Variants of a minibinder against a DUF2849 domain-containing protein

The target was a DUF2849 domain-containing protein from Alphaproteobacteria.

Target sequence: MKVITANRLLDGDVVWLGAGNAWVERITMAEVFEGKDAVAGALATGAAAEKNQEVVGVYDTDVTLENGVITPKRLREKIRAAGPTTHPNLGKQAQAVSA

Starting minibinder sequence: SNLEKRLSLALSELVKLMVKKGGVDAKEMKIYAKEAIKIVMSADYKKDDESVELLLEEVGEEVKKNAPEKNYNFIDLMLDIMHPVIMQ

Predicted complex (target, then binder):
């Protein structure tokens, strides 16, 4: 299982490709892609957004569902999803969660 | 140093995009990029994903000491771009 991630150029924030080709600010809102063809299609959608200078650094990353929550496998991606730092009062982990 | 050149090129291009789209101050971003590259070039680290991630976390903390919080996302974006360049 994979999600597509990038950074939004407007504010530098970490984003994921969600439903309707929208870039979402929480990994919990990301679309999960399974299989090589689905991932390739999603990467192409991301590449188009990168070409339009909406985002930069588009790539896929492995995730699992842990208690129904999309959870990255790699440490780097866990840090990106929680916030850009290990400090709990900075980044995404310091922001109020919204639906 | 081939790595330093590749990092400088990648971050220079990123700074141009951040100024154009994010409205950041070019001078501040260039200072952050130079500092980040300096730390990476002087560091002793194992070239694997986890070791480089830990290095870049430390680089980010050091660069952010002299930066306002409004720039933190852009500094982290620089580090995210640096990671694959280092791994090449």
């Amino acid at each position: 299982m994979k999600v597509i991630t990038a950074n939004r150029l407007l504010d530098g924030d970490v984003v994921w490709l969600g439903a309707g080709n929208a870039w979402v600010e929480r990994i919990t809102m990301a679309e999960v892609f399974e299989g090589k063809d689905a991932v390739a299609g999603a990467l192409a959608t991301g590449a188009a957004a990168e070409k339009n200078q909406e985002v930069v650094g588009v790539y896929d990353t492995d995730v699992t569902l842990e208690n129904g929550v999309i959870t990255p496998k790699r440490l780097r991606e866990k840090i990106r999803a929680a916030g850009p730092t290990t400090h709990p009062n900075l980044g995404k982990q310091a922001q109020a969660v919204s639906a | 140093s081939n790595l330093e050149k590749r990092l400088s090129l990648a971050l220079s291009e990123l700074v141009k995009l951040m100024v154009k789209k994010g409205g950041v101050d070019a001078k501040e971003m260039k200072i952050y990029a130079k500092e980040a590259i300096k730390i990476v070039m002087s560091a002793d680290y194992k070239k694997d994903d986890e070791s480089v991630e830990l290095l870049l976390e430390e680089v980010g903390e050091e660069v952010k000491k002299n930066a306002p919080e409004k720039n933190y996302n852009f500094i982290d974006l620089m580090l995210d771009i640096m990671h694959p360049v280092i791994m090449q």

All structures and outcomes here were computed predictions, and none was checked by experiment.

1. The swaps p.Gly22Ala and p.Asp76Asn together ranked far higher than the starting design, and both were carried forward. The start could not be placed reliably on the target, but this variant could. In binder helix 1, Ala22 rested against target Leu10, while Asn76 in binder helix 4 had no consistent partner. Alanine adds a methyl group and suits a helix better than glycine, and asparagine removes a negative charge, so either swap could have helped.

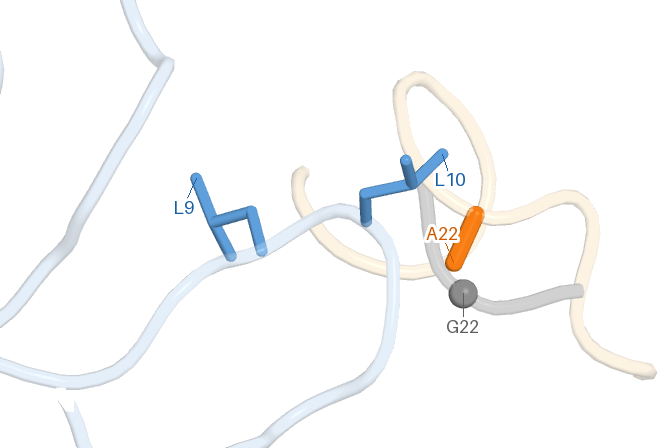
The p.Gly22Ala swap beside target Leu9 and Leu10, with the old side chain gray, the new one orange and target residues blue. Only one of the repeated predictions is pictured each time, with dashes for its possible hydrogen bonds; the text counts only contacts that most of the models share.

2. In helix 3, p.Asp49Gln gave a large predicted loss against the best design so far. Binder Asp49 had formed a salt bridge with target Arg74, which neutral glutamine reduced to a hydrogen bond. Binder Asp80 gained a salt bridge with target Arg76, but helix 3 lost packing against target Leu75 and Ile79. The original charge pair may have helped seat that helix.

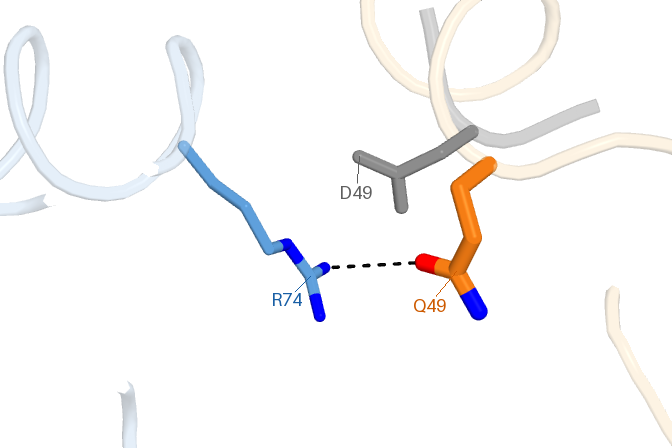
The p.Asp49Gln swap next to target Arg74.

3. With p.Glu53Asp, also in helix 3, predicted binding was much weaker. Binder Glu53 had lain against target Arg76 and Ile79, whereas the shorter aspartate left Ile79 and formed salt bridges with target Arg74 and Arg76. The binder shifted, and its Glu50 and Glu57 lost contact with target Leu75 and Ile79, respectively. The added charge pairs apparently did not make up for the lost packing.

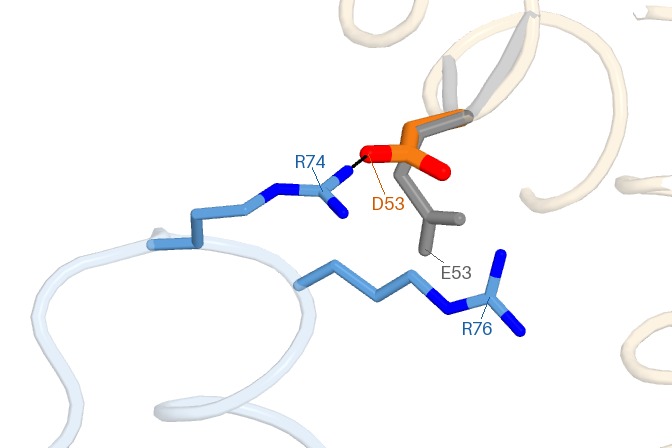
The p.Glu53Asp swap with target Arg74 and Arg76, the old binder superimposed on the new pose.

4. A variant carrying p.Asp80Ile and p.Ile81Arg in helix 4 ranked far lower, and its placement became uncertain. Binder Asp80 had made hydrogen bonds to target Asn7 and the backbone of target Arg76, plus a salt bridge with target Arg80. Binder Ile81 had only grazed target Val56. An isoleucine side chain cannot supply aspartate's polar bonds, which offered a likely explanation, although the new arginine may also have hurt.

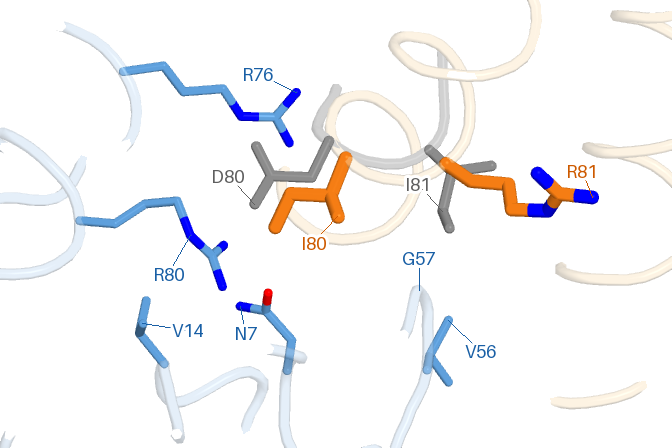
The p.Asp80Ile and p.Ile81Arg swaps near target Asn7, Val56, Arg76 and Arg80.

5. The single swap p.Leu77Asp was predicted to weaken binding greatly. From binder helix 4, Leu77 had nestled against target Asn7 and Val56, and with aspartate no dependable arrangement of the complex emerged. Burying a carboxylate beside a valine strips away water without offering a countercharge, which probably made it a poor replacement despite its similar shape.

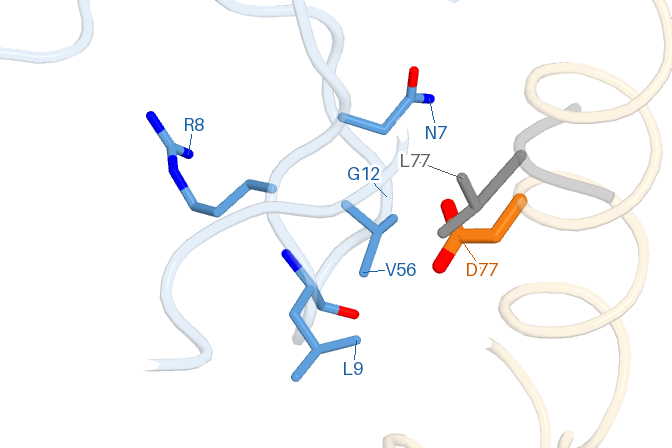
The p.Leu77Asp swap among target Asn7, Leu9, Gly12 and Val56.

6. Combining p.Leu54Val in helix 3 with p.Phe74Thr in helix 4 was computed to be unfavorable. Binder position 54 had no persistent target contact before or after. The ring of binder Phe74 had covered the target loop at Leu10, Asp11 and Gly12, and threonine lost those contacts, though binder Leu77 now reached Gly12. Losing the ring seemed the likelier cause, but the swaps were not tested separately.

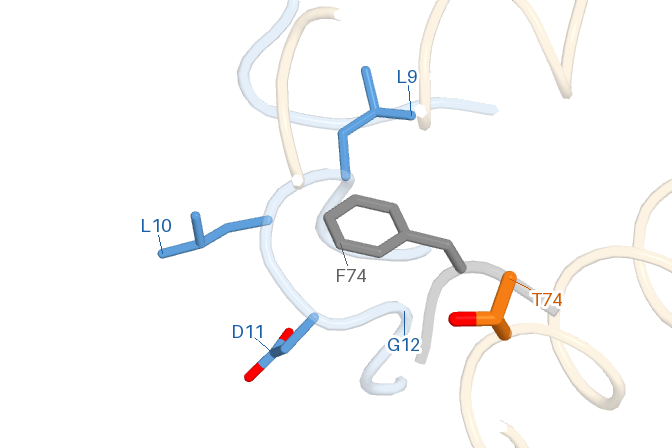
The p.Phe74Thr swap at the target loop from Leu9 to Gly12.

7. The pair p.Leu17His and p.Phe74Ser ranked far lower than the best design so far. In binder helix 1, Leu17 had touched target Leu9 and Gln53, while histidine kept only Leu9. Binder Lys20 also lost its hydrogen bond to that glutamine, and Ser74 gave up the ring's contacts with the target loop. Making two nonpolar contact residues polar may have loosened helices 1 and 4 together.

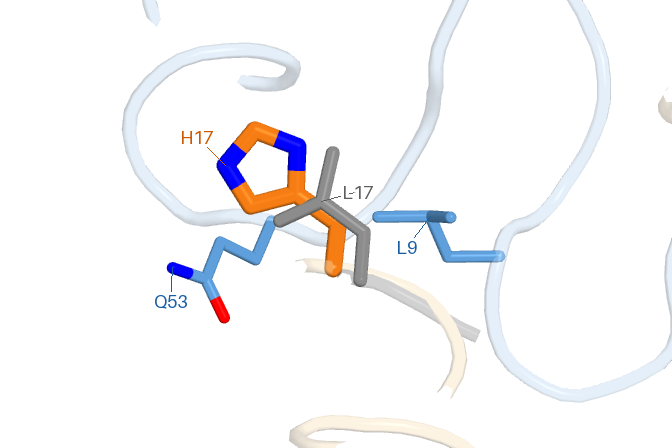
The p.Leu17His swap facing target Leu9 and Gln53.

8. Introducing p.Leu17Thr with p.Asp49Tyr brought a large predicted loss and left no trustworthy binding arrangement. Threonine offered less nonpolar surface where binder Leu17 had met target Leu9 and Gln53, and tyrosine lacked the charge that had paired with target Arg74. With no new contacts to inspect, the two effects could not be told apart.

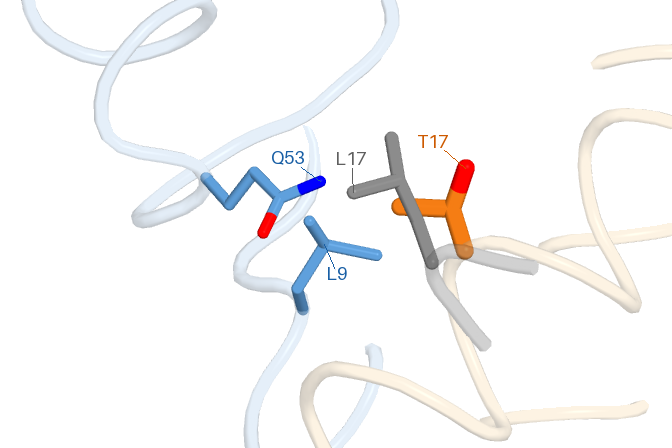
The p.Leu17Thr swap alongside target Leu9 and Gln53.

9. For p.Ala22Trp with p.Asp80Glu, predicted binding was far weaker, and the binder could no longer be positioned with confidence. Tryptophan may have been too bulky for the spot that binder Ala22 had occupied against target Leu10. Glutamate kept the charge of binder Asp80, but its extra carbon could have misaligned the bonds to target Asn7, Arg76 and Arg80.

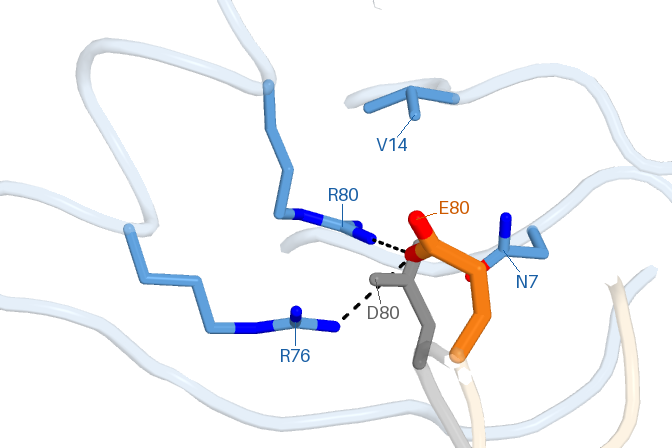
The p.Asp80Glu swap with target Asn7, Val14, Arg76 and Arg80.

10. Reversing a charge in helix 1 with p.Lys21Asp was computed to be highly unfavorable, and the modelled complex became unreliable. Binder Lys21 had stretched along target Leu9 and Gln53. Lysine has a long hydrocarbon stem that can pack like a nonpolar residue, so the loss of reach may have mattered as much as the change in charge.

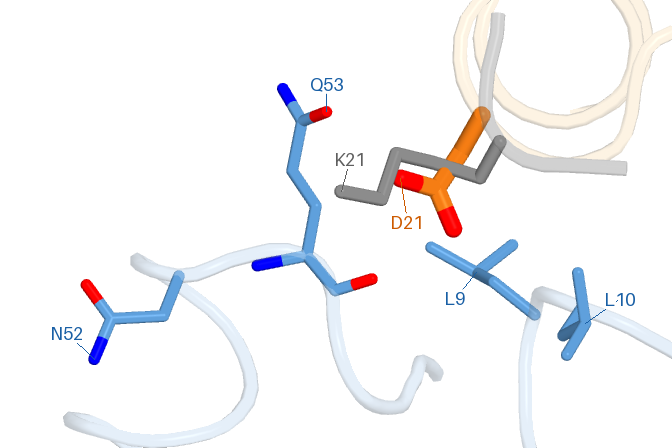
The p.Lys21Asp swap near target Leu9, Leu10, Asn52 and Gln53.

11. On its own, p.Asp80Tyr ranked far lower. The tyrosine leaned on target Val14 and Arg80 and kept the backbone hydrogen bond with target Arg76. However, the hydrogen bond to target Asn7 and the salt bridge with target Arg80 were gone. This suggested that aromatic packing was a poor substitute for a compact acid beside the two arginines.

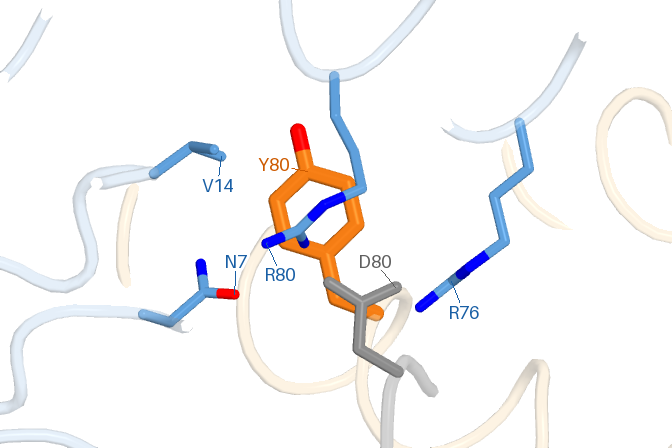
The p.Asp80Tyr swap amid target Asn7, Val14, Arg76 and Arg80.

12. Two swaps in helix 3, p.Glu53Thr and p.Glu57Asp, produced a predicted gain and entered the best design so far. Binder Thr53 sat against target Leu75 and Arg76, where glutamate had met Arg76 and Ile79. Binder position 57 left target Ile79 to hydrogen bond with the side chain and backbone of target Thr86. Elsewhere, binder Tyr72 reached target Leu90, and binder Asp80 added a salt bridge with target Arg76. This comparison alone could not show which swap helped.

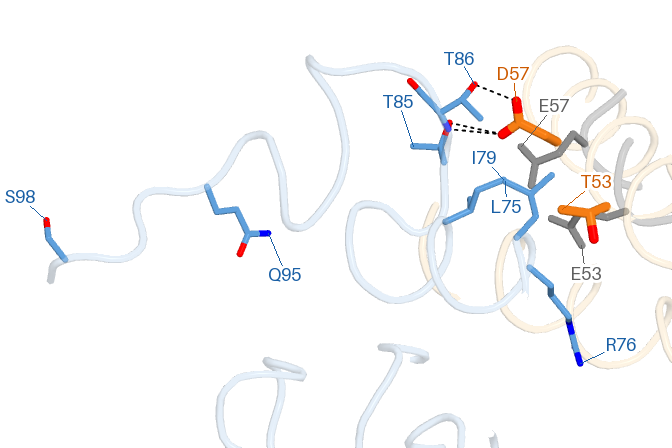
The p.Glu53Thr and p.Glu57Asp swaps near target Leu75, Arg76, Ile79 and Thr86.

13. Adding p.Leu54Arg and p.Tyr72Ile left predicted binding about the same, and neither was kept. Binder Leu54 had by now settled against target Leu75, which arginine only brushed. In binder helix 4, Ile72 lost the tyrosine's contact with target Leu90, and Asp80 lost its salt bridge with target Arg76. These recently acquired contacts therefore appeared to contribute little.

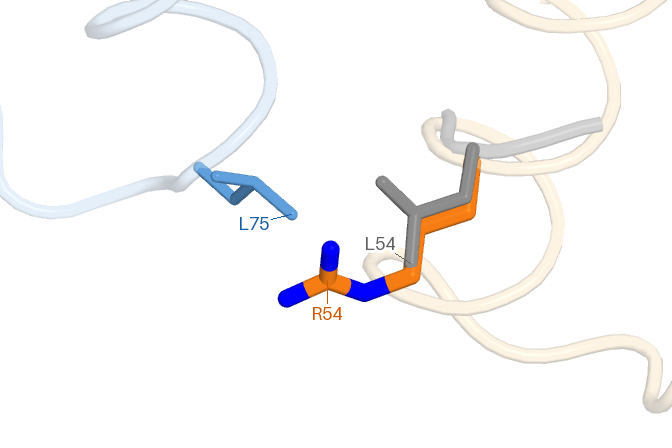
The p.Leu54Arg swap beside target Leu75.

14. Together, p.Thr53Ser and p.Asp80His were predicted to weaken binding sharply. Serine, lacking threonine's methyl group, stayed on target Leu75 but lost target Arg76. Histidine made hydrogen bonds to target Tyr59, Arg76 and Arg80, yet gave up the salt bridges and the bond to target Asn7. Binder Asp57 also parted from target Thr86. The missing charge was a plausible cause, though serine may have shared the blame.

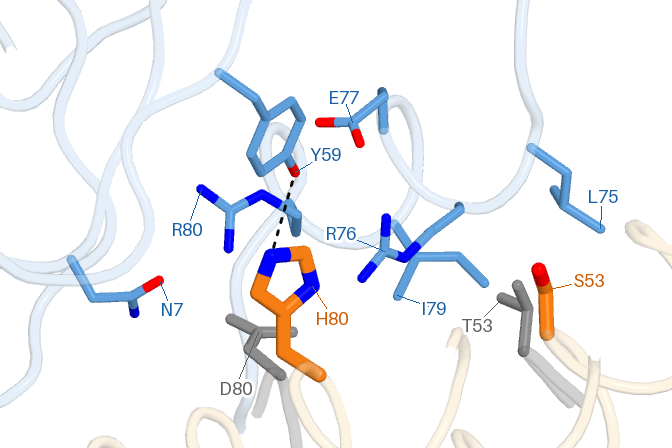
The p.Asp80His and p.Thr53Ser swaps with target Asn7, Tyr59, Leu75, Arg76 and Arg80.

15. The swap p.Asp57Glu ranked higher than the best design so far and was carried forward. The restored glutamate returned to target Ile79 and abandoned the hydrogen bonds to target Thr86, while binder Glu61 and Tyr72 lost their contacts with target His87 and Leu90. Reaching Ile79 may have been worth more than those interactions. The design now differed from variant 1 only by p.Glu53Thr, which isolated that swap as a predicted gain.

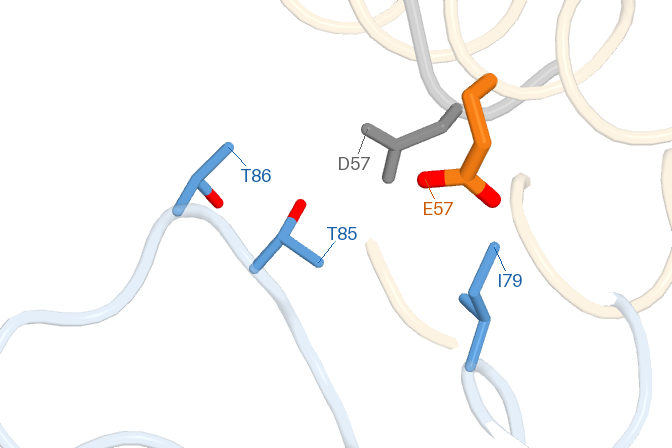
The p.Asp57Glu swap near target Ile79, Thr85 and Thr86.

16. Pairing p.Ala22Leu with p.Phe74Tyr led to a large predicted loss. Binder Leu22 touched target Leu9 as well as Leu10. Binder Tyr74 stayed on target Asp11 and Gly12 but traded packing against Leu10 for a hydrogen bond to its backbone. The hydrogen bond to target Gln53 passed from binder Lys20 to Lys21. Crowding at the loop was possible, but the contacts did not explain so large a drop.

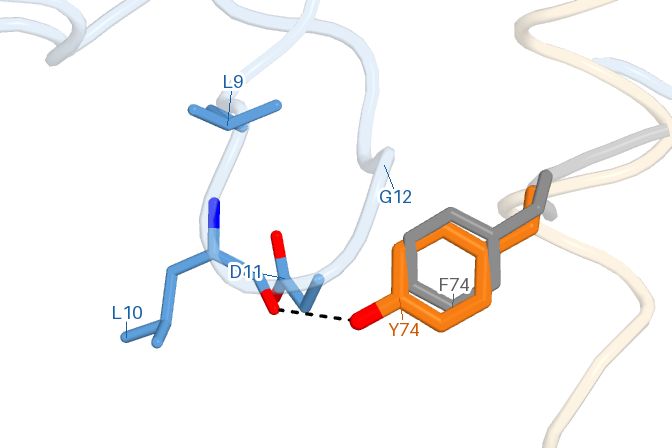
The p.Phe74Tyr swap against target Leu9, Leu10, Asp11 and Gly12.

17. The variant with p.Glu50Asp and p.Phe74His ranked about level with the best design so far and was not adopted. Either acid at binder position 50 lay against target Leu75. Binder His74 lost the contact with target Leu10 but still covered Asp11 and Gly12, and it hydrogen bonded to the backbone of target Leu9 and Gly12. A flat polar ring seemed able to stand in for phenylalanine on this loop.

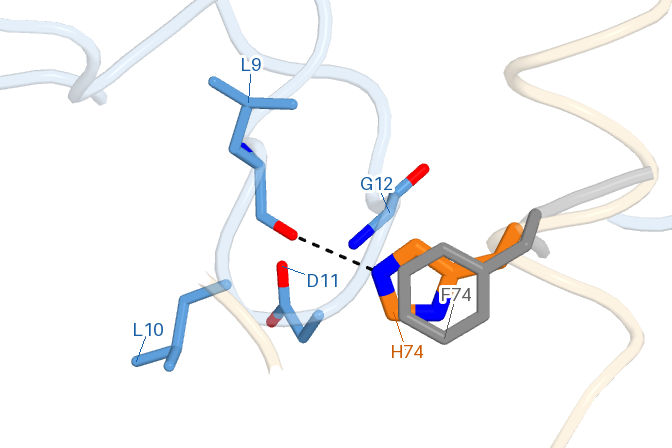
The p.Phe74His swap beside the target loop spanning Leu9 to Gly12.

18. With p.Asp49Ile and p.Asp80Asn, predicted binding was weaker. Binder Ile49 touched target Arg74 without the former salt bridge. Binder Asn80 kept the backbone bond with target Arg76, but lost target Asn7 and held target Arg80 by only a hydrogen bond. Each swap removed an acid facing an arginine, a likely source of the loss, although the contacts left unclear why it was milder than in variant 2.

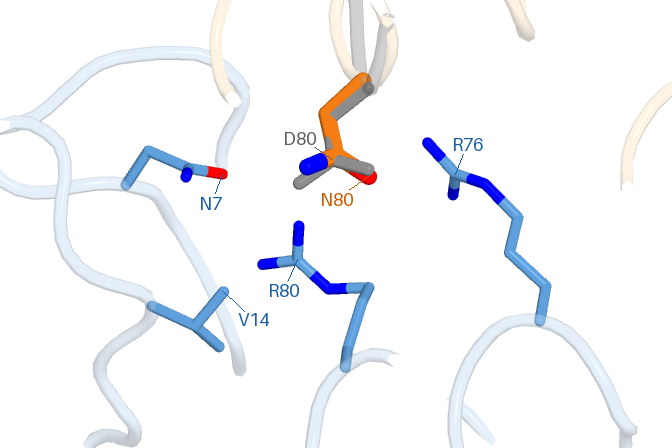
The p.Asp80Asn swap facing target Asn7, Val14, Arg76 and Arg80.

19. The combination of p.Ala22Phe and p.Asp80Gln was computed to be strongly unfavorable. Binder Phe22 spread across target Leu9 and Leu10. Binder Gln80 touched target Asn7 without bonding to it, and a hydrogen bond replaced the salt bridge with target Arg80. The binder moved, taking its Thr53 off target Leu75 and Arg76. The added bulk, the lost charge or both may have displaced it.

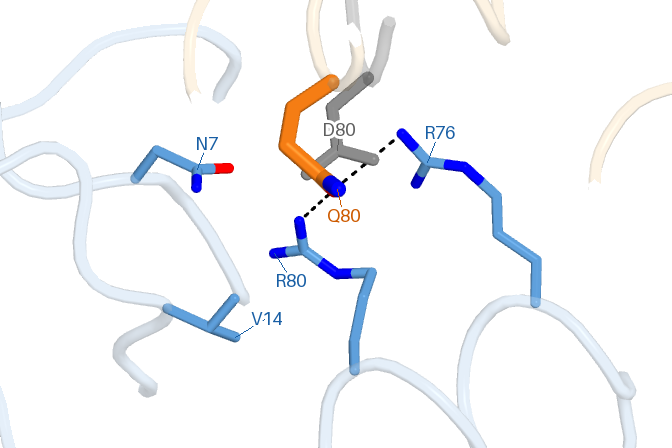
The p.Asp80Gln swap among target Asn7, Val14, Arg76 and Arg80.

The best design overall was variant 15, which differed from the start by p.Gly22Ala, p.Glu53Thr and p.Asp76Asn. It ranked far higher than the start and had a confidently predicted interface.

Final sequence: SNLEKRLSLALSELVKLMVKKAGVDAKEMKIYAKEAIKIVMSADYKKDDESVTLLLEEVGEEVKKNAPEKNYNFINLMLDIMHPVIMQ

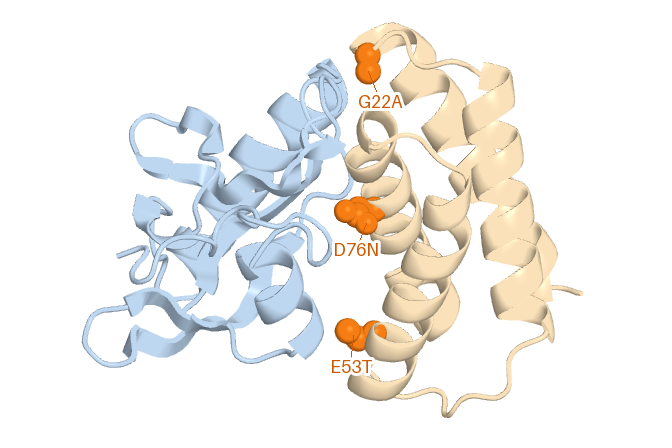
The whole final complex, with the target pale blue, the binder pale orange and the side chains that differ from the start shown as orange spheres.

The predictions favored a binder that met the target's arginines with short acids. Binder Asp80 bonded to target Asn7, Arg76 and Arg80, and binder Asp49 paired with target Arg74. Every variant that replaced either ranked lower. Along the target helix bearing Leu75, Arg76 and Ile79, the preferred binder residues were a compact threonine at 53 and a glutamate at 57 long enough to reach Ile79.

Elsewhere, the predictions favored close packing by hydrocarbon: binder Leu77 against target Asn7 and Val56, and binder Leu17 and the stem of Lys21 against target Leu9 and Gln53. They also favored a small alanine at binder position 22 and a phenylalanine, or perhaps histidine, ring at 74, although the evidence for positions 17, 22 and 74 came only from paired swaps. They argued against aspartate at binder positions 21, 53 and 77, bulk at 22 and small polar residues at 74, and against trading established packing for extra polar bonds on the assumption that more bonds must help.